# Designing a minibinder against a bacterial DM2 domain-containing protein

The site on this bacterial DM2 domain-containing protein is a hydrophobic groove bordered by arginines and lysines, with an exposed phenylalanine and a flat glycine patch alongside. A binder has to cover the nonpolar surface while accommodating charged neighbours that are well solvated by water.

Target sequence: MANSALNQKLTPSRKLADVLGSSDPVSRAEAVKGLWDYVKKQDLQNPENRREILADDKLRPLFGKDKISMFEVGGIINSNLEGSKKSSGKKAA

Starting design, a 67-residue, three-helix minibinder: SRRRRLRRRLRRLAARLRAAGVRASTEEATATLVFLFFEEEWDGPPPPTYTAEEIYEEARDVVEELA

In silico complex, binder last:
Amino acid sequence: MANSALNQKLTPSRKLADVLGSSDPVSRAEAVKGLWDYVKKQDLQNPENRREILADDKLRPLFGKDKISMFEVGGIINSNLEGSKKSSGKKAA
Amino acid sequence: SRRRRLRRRLRRLAARLRAAGVRASTEEATATLVFLFFEEEWDGPPPPTYTAEEIYEEARDVVEELA
Repeated sequence: MANSALNQKLTPSRKLADVLGSSDPVSRAEAVKGLWDYVKKQDLQNPENRREILADDKLRPLFGKDKISMFEVGGIINSNLEGSKKSSGKKAA
Repeated sequence: SRRRRLRRRLRRLAARLRAAGVRASTEEATATLVFLFFEEEWDGPPPPTYTAEEIYEEARDVVEELA
């Protein structure tokens, strides 16, 4: 009960929503699973290094580059769910 | 038990994050760990026996243990 915030639905950025196929709010778990489902469905793992994800036309804007390491996924997800950028991006002095 | 087995596998994956020198917030590390779990456990036949929420919750606990 105290951890129900982990199941909180958050609004994906336009870039992430395009990958997920829906702009509906999602939990962090759902966002991660949705990204993995897309990568697997489009077969975007580098066959020579399965820890690398290659960007197609939808992932390129989301990644900001042509490929990422899987270790970068957490930062991308966090930066593309509501509340991380819009409301707290004003860290004024 | 199923939960103990899940946590053991997540701890193994979390050690790989630390070995790779990943520096991230708890939330970022948790999401990365869950993604790695999907890659390792979903690279085969039918959907996993765990829900995405179960995996995320256990991954968060593992990351907090290592903080």

The binder's second helix lies along the groove, its first covers target Phe71, and its third sits near target Arg28 and Ala29. All structures and binding outcomes here are computed rather than measured. Each variant makes substitutions in the working design, the best binder so far, and is compared with it; only improvements are carried forward.

## Ala31→Met

In the prediction, Ala31→Met renders the binder stickier toward the target. On the second helix, alanine only grazes target Val32 and Gly74, whereas methionine rests against both and reaches Arg28, Ile77 and Asn78. Its flexible nonpolar chain probably fills unused space. Binder Glu28 also gains a hydrogen bond to target Asn78, while binder Glu27 loses its salt bridge to target Arg28. Met31 is kept.

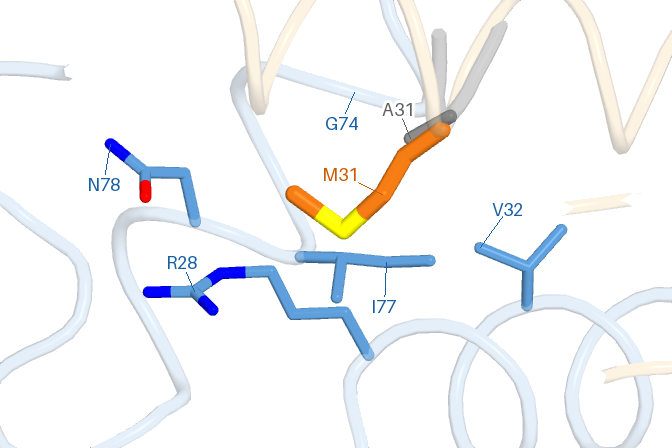
Ala31→Met among target Arg28, Val32, Gly74, Ile77 and Asn78, with the old side chain gray, the new one orange and target residues blue. In every panel, a dashed line is a polar contact in that particular model; the text follows the consensus of the predictions, so the two can differ.

## Glu28→Gln + Glu39→Ala + Asp43→Glu

The model says these second-helix substitutions strengthen the interface. Gln28 stays against the target's glycine patch, and Ala39 against target Trp36 and Met70, but their predecessors' hydrogen bonds to target Asn78 and Gln45 disappear. So do the salt bridges from position 43 to target Lys40 and Arg50. Lost bonds do not explain a gain, though burying less charge might. All three are carried forward.

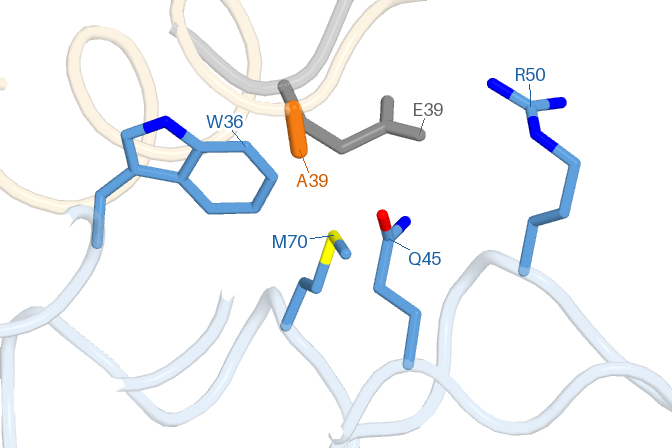
Glu39→Ala beside target Trp36, Gln45, Arg50 and Met70.

## Met31→Ile + Ala39→Glu + Glu41→Tyr + Tyr56→Phe

When this set enters the working design, predicted binding is greatly weakened. Ile31 picks up target Val73 but no longer reaches Arg28 or Asn78, and Tyr41 forfeits a salt bridge to target Arg50. Phe56 keeps tyrosine's neighbours, while Glu39 adds polar bonds to target Gln45 and Arg51. Shorter reach at position 31 is one plausible cause among several.

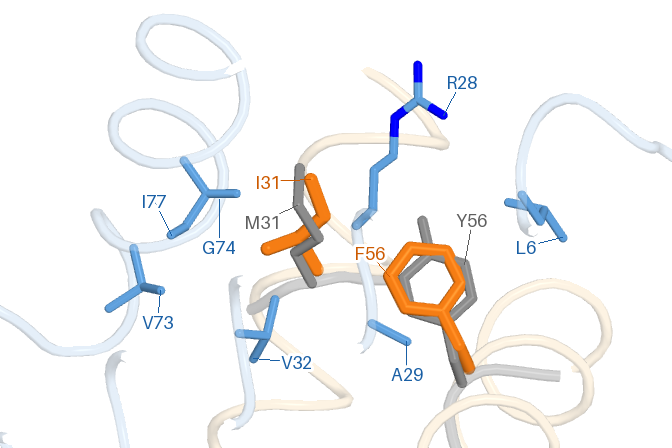
Met31→Ile and Tyr56→Phe with target Leu6, Arg28, Val32 and Ile77.

## Phe35→Met + Leu36→Met + Tyr56→Gln

Together, these substitutions are predicted to make the binder far less sticky. No reliable bound arrangement emerges, so the new contacts are unknown. Beforehand, Phe35 sits deep in the groove, Leu36 covers target Met70 and Phe71, and Tyr56 lies against target Leu6, Arg28 and Ala29. Removing both rings may undo the packing that locates the binder.

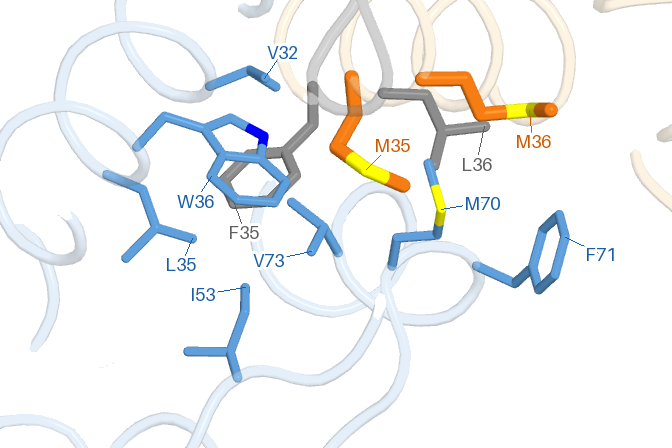
Phe35→Met and Leu36→Met with target Val32, Trp36, Met70 and Phe71.

## Glu27→Trp

According to the model, Glu27→Trp weakens the interface. Either side chain, early in the second helix, leans on target Arg28, and the large indole finds no additional partner. An acid probably suits this positive neighbour better.

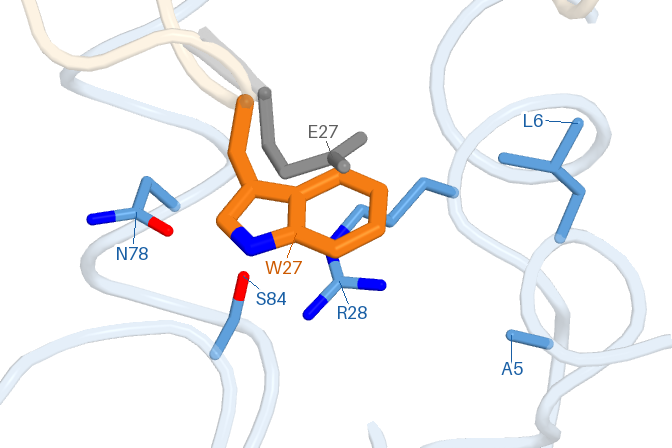
Glu27→Trp near target Leu6, Arg28 and Asn78.

## Ala20→Gln

With Ala20→Gln introduced, predicted binding is essentially unchanged. This first-helix position touches target Phe71 either way, while binder Val22 loses contact with that ring, suggesting that coverage is merely redistributed. The working design keeps alanine.

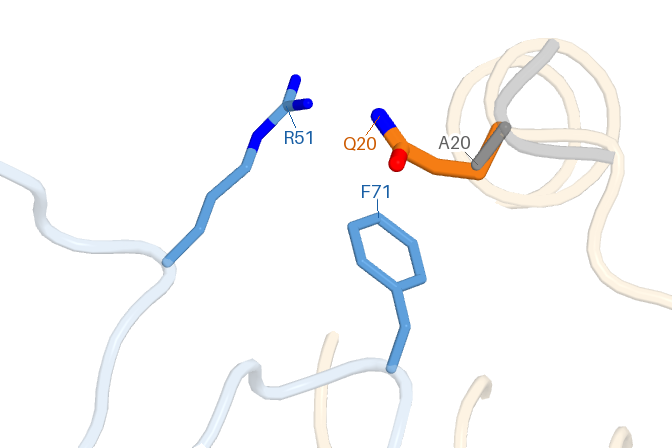
Ala20→Gln beside target Arg51 and Phe71.

## Val22→Leu + Gln28→Glu + Leu33→Ala + Arg60→Tyr

As modelled, this combination leaves the binder less sticky. Loop residue 22 loosens its hold on target Phe71, and Glu28 returns charge to the glycine patch while bonding to target Asn78. Tyr60 gains contact with target Leu6. Position 33 has no lasting target contact, though trimming it could disturb the binder's own packing. The individual effects cannot be separated.

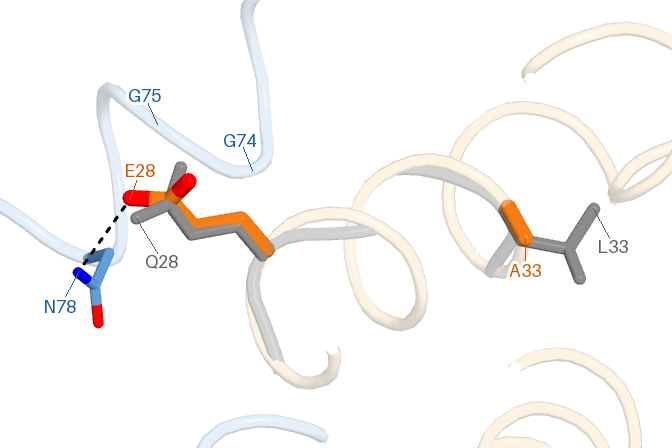
Gln28→Glu and Leu33→Ala with target Gly74, Gly75 and Asn78.

## Tyr56→Asn

The model says Tyr56→Asn greatly weakens the interface. Tyrosine spans target Leu6, Arg28 and Ala29, whereas asparagine reaches only Ala29, which binder Ala52 stops touching. The broad ring probably seats the third helix in a way a short amide cannot.

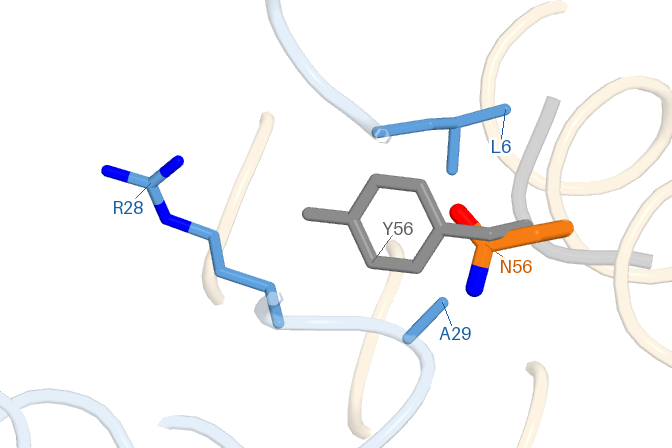
Tyr56→Asn beside target Leu6, Arg28 and Ala29.

## Thr32→Asn

When Thr32→Asn is introduced on the second helix, predicted binding is weakened. Asparagine retains the hydrogen bond to the target backbone at Gly74 and adds another at Phe71, but binder Leu36 comes away from target Met70 and Phe71. The extra bond apparently fails to repay the lost nonpolar packing.

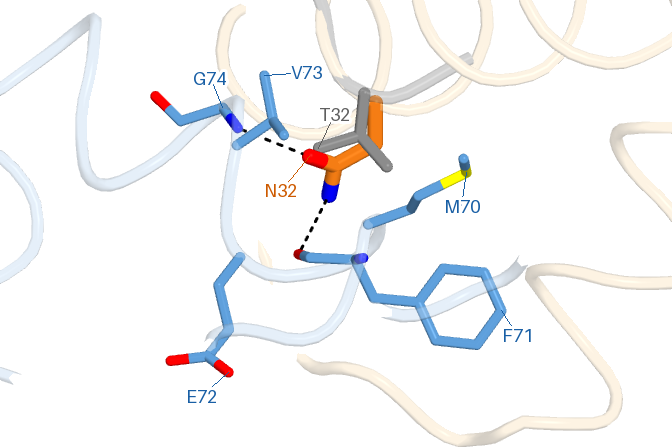
Thr32→Asn alongside target Met70 through Gly74.

## Leu17→Ile + Gln28→Glu + Phe38→Ile

In the prediction, these substitutions render the binder less sticky. Phe38 covers target Val32, Lys33 and Trp36, but isoleucine retains only Trp36. Ile17 still meets target Phe71, and Glu28 bonds to target Asn78. The added charge, reduced coverage or β-branching within helices could each contribute.

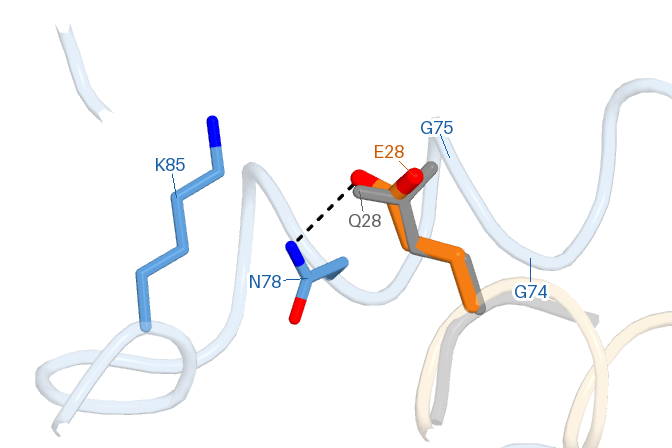
Gln28→Glu near target Gly74, Gly75, Asn78 and Lys85.

## Arg16→Tyr + Leu17→Ile + Glu27→Lys + Glu57→Gln

This set weakens the modelled interface. Tyr16 replaces a like-charge encounter with target Arg51 by a hydrogen bond and also touches target Phe71, while Ile17 and Gln57 keep their predecessors' partners. Lys27, however, puts positive charge beside target Arg28, which may outweigh the gains.

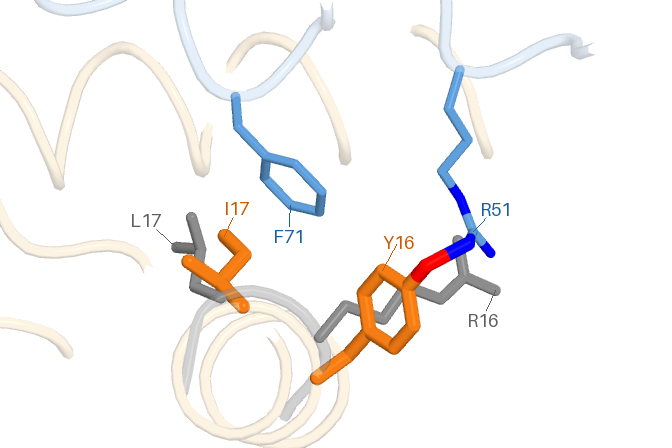
Arg16→Tyr and Leu17→Ile beside target Arg51 and Phe71.

## Ala20→Gln + Ala24→Leu + Val34→Thr + Phe38→Leu

When these substitutions are introduced, predicted binding is improved. The contacts do not show why. Gln20 and Thr34 stay against target Phe71 and Val32 respectively, and loop residue 24 remains off the interface. Leu38 keeps target Lys33 and Trp36 but releases Val32, and binder Val22 leaves target Phe71. All four join the working design.

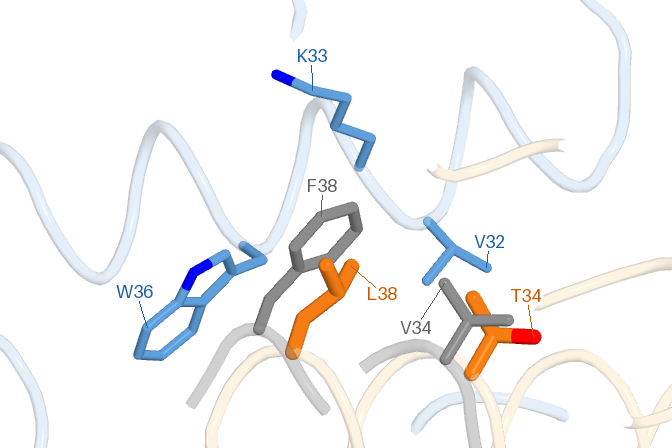
Phe38→Leu and Val34→Thr with target Val32, Lys33 and Trp36.

## Arg16→Ala + Val22→Leu + Trp42→Ala + Val63→Leu

This combination is predicted to make the binder stickier. Ala16 removes a positive charge near target Arg51 while still touching target Phe71, which Leu22 now reaches too. Ala42 meets target Trp36, where the tryptophan it replaces has no stable contact, and position 63 stays clear of the target. The salt bridge to target Arg50 passes from binder Glu41 to Glu43. Less repulsion and closer packing plausibly both help, and the whole set is kept.

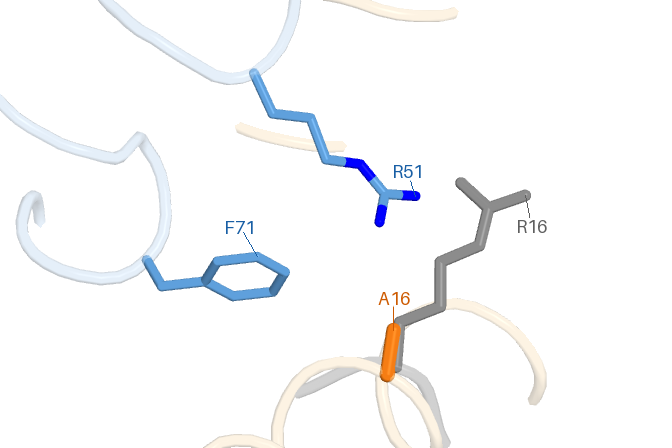
Arg16→Ala beside target Arg51 and Phe71.

## Gln28→Glu + Thr32→Ser + Leu38→Phe

The model says these substitutions weaken the interface. Yet Glu28 gains a hydrogen bond to target Asn78, Ser32 adds one to the backbone of target Phe71, and Phe38 recovers target Val32. Contacts alone do not account for the decline; the cost of stripping water from Glu28 may contribute.

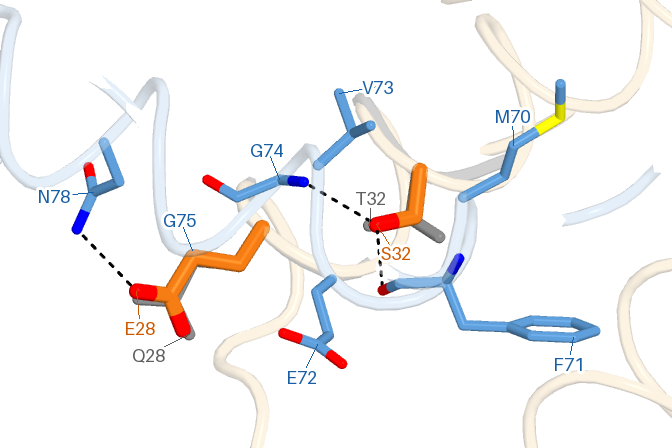
Gln28→Glu and Thr32→Ser with target Phe71, Gly74, Gly75 and Asn78.

## Gln28→Glu + Met31→Thr + Leu38→Phe + Leu63→Val

With this set in the working design, predicted binding falls sharply. Thr31 loses methionine's contacts with target Arg28 and Asn78, and Glu28 also leaves Asn78. The binder shifts, and its Ala16 comes off target Phe71. Phe38 regains target Val32, while Val63 remains uninvolved. As with isoleucine, a short branched residue at 31 is suspect but is not tested alone.

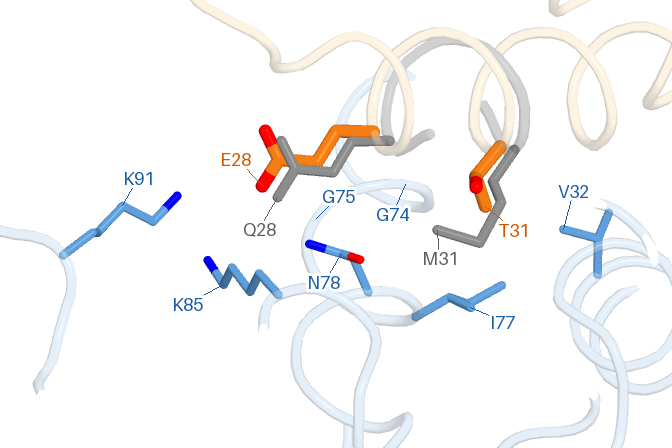
Met31→Thr and Gln28→Glu with target Val32, Gly74, Ile77 and Asn78.

## Leu13→Gln + Leu17→Met + Glu27→Asp + Phe35→Trp

As computed, these substitutions render the binder far less sticky. Trp35 keeps phenylalanine's partners and adds target Val39, Asp27 forms a salt bridge with target Arg28, and Met17 stays on target Phe71. Gln13 gives up only a glancing contact with target Arg51, and binder Ala16 leaves target Phe71. These losses seem too small for the result, so the indole may be crowding the groove.

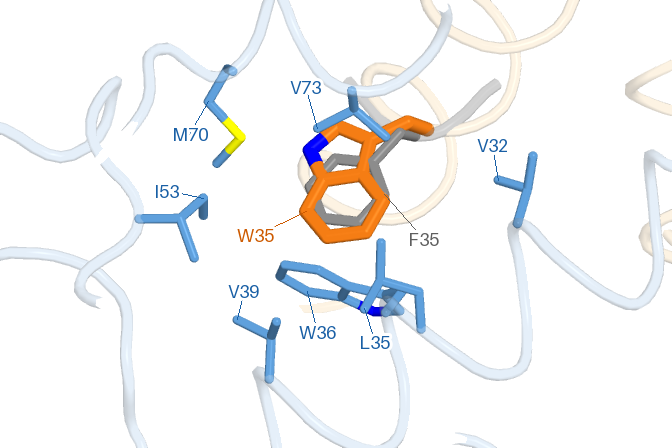
Phe35→Trp among target Val32, Leu35, Trp36, Val39, Ile53, Met70 and Val73.

## Leu13→Tyr + Gln20→Leu + Phe35→Gln + Ala52→Leu

According to the model, this combination severely weakens the interface. The binder cannot be placed with confidence, leaving no new contacts to interpret. Beforehand, positions 13, 20 and 52 lie by target Arg51, Phe71 and Lys33 respectively, and Phe35 fills the groove. A polar amide in that oily pocket is the likeliest cause, though unproven.

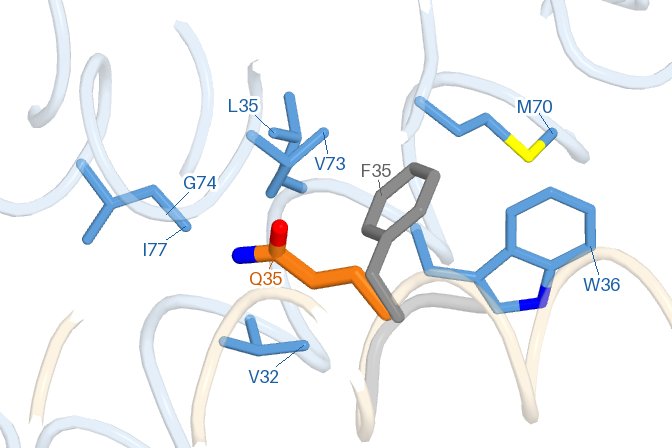
Phe35→Gln, laid onto the earlier design's pose, with target Val32, Leu35, Trp36, Met70 and Val73.

## The resulting design

The best design overall is the one reached with Arg16→Ala + Val22→Leu + Trp42→Ala + Val63→Leu. It also carries Gln20, Leu24, Gln28, Met31, Thr34, Leu38, Ala39 and Glu43. Its interface is confidently modelled, and its predicted binding is far better than the starting design's.

Final sequence: SRRRRLRRRLRRLAAALRAQGLRLSTEQATMTLTFLFLAEEAEGPPPPTYTAEEIYEEARDVLEELA

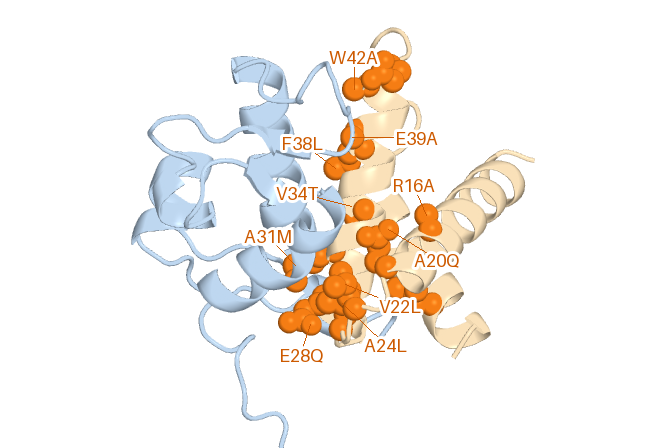
The whole final complex, with the target pale blue, the binder pale orange and side chains that differ from the start as orange spheres.

## What this target wants

The predictions favor nonpolar packing led by binder Phe35, Met31 and Tyr56. Phe35 occupies the pocket formed by target Val32, Leu35, Trp36, Ile53, Met70 and Val73, and every variant replacing it fares far worse, though always with other substitutions present. Single substitutions support a long, flexible side chain at 31 and a broad ring at 56. They also favor Glu27 over tryptophan beside target Arg28, and Thr32 over asparagine against the target backbone, with binder Leu36 packed nearby.

Less certainly, grouped substitutions favor neutral Gln28 over the glycine patch, Leu38 with small Ala39 and Ala42 against target Trp36, and Ala16, Leu17 and Leu22 around target Phe71.

The predictions argue against short branched residues at 31, positive charge facing target Arg28 or Arg51, and hydrogen bonds gained at the expense of packing or by burying an acid.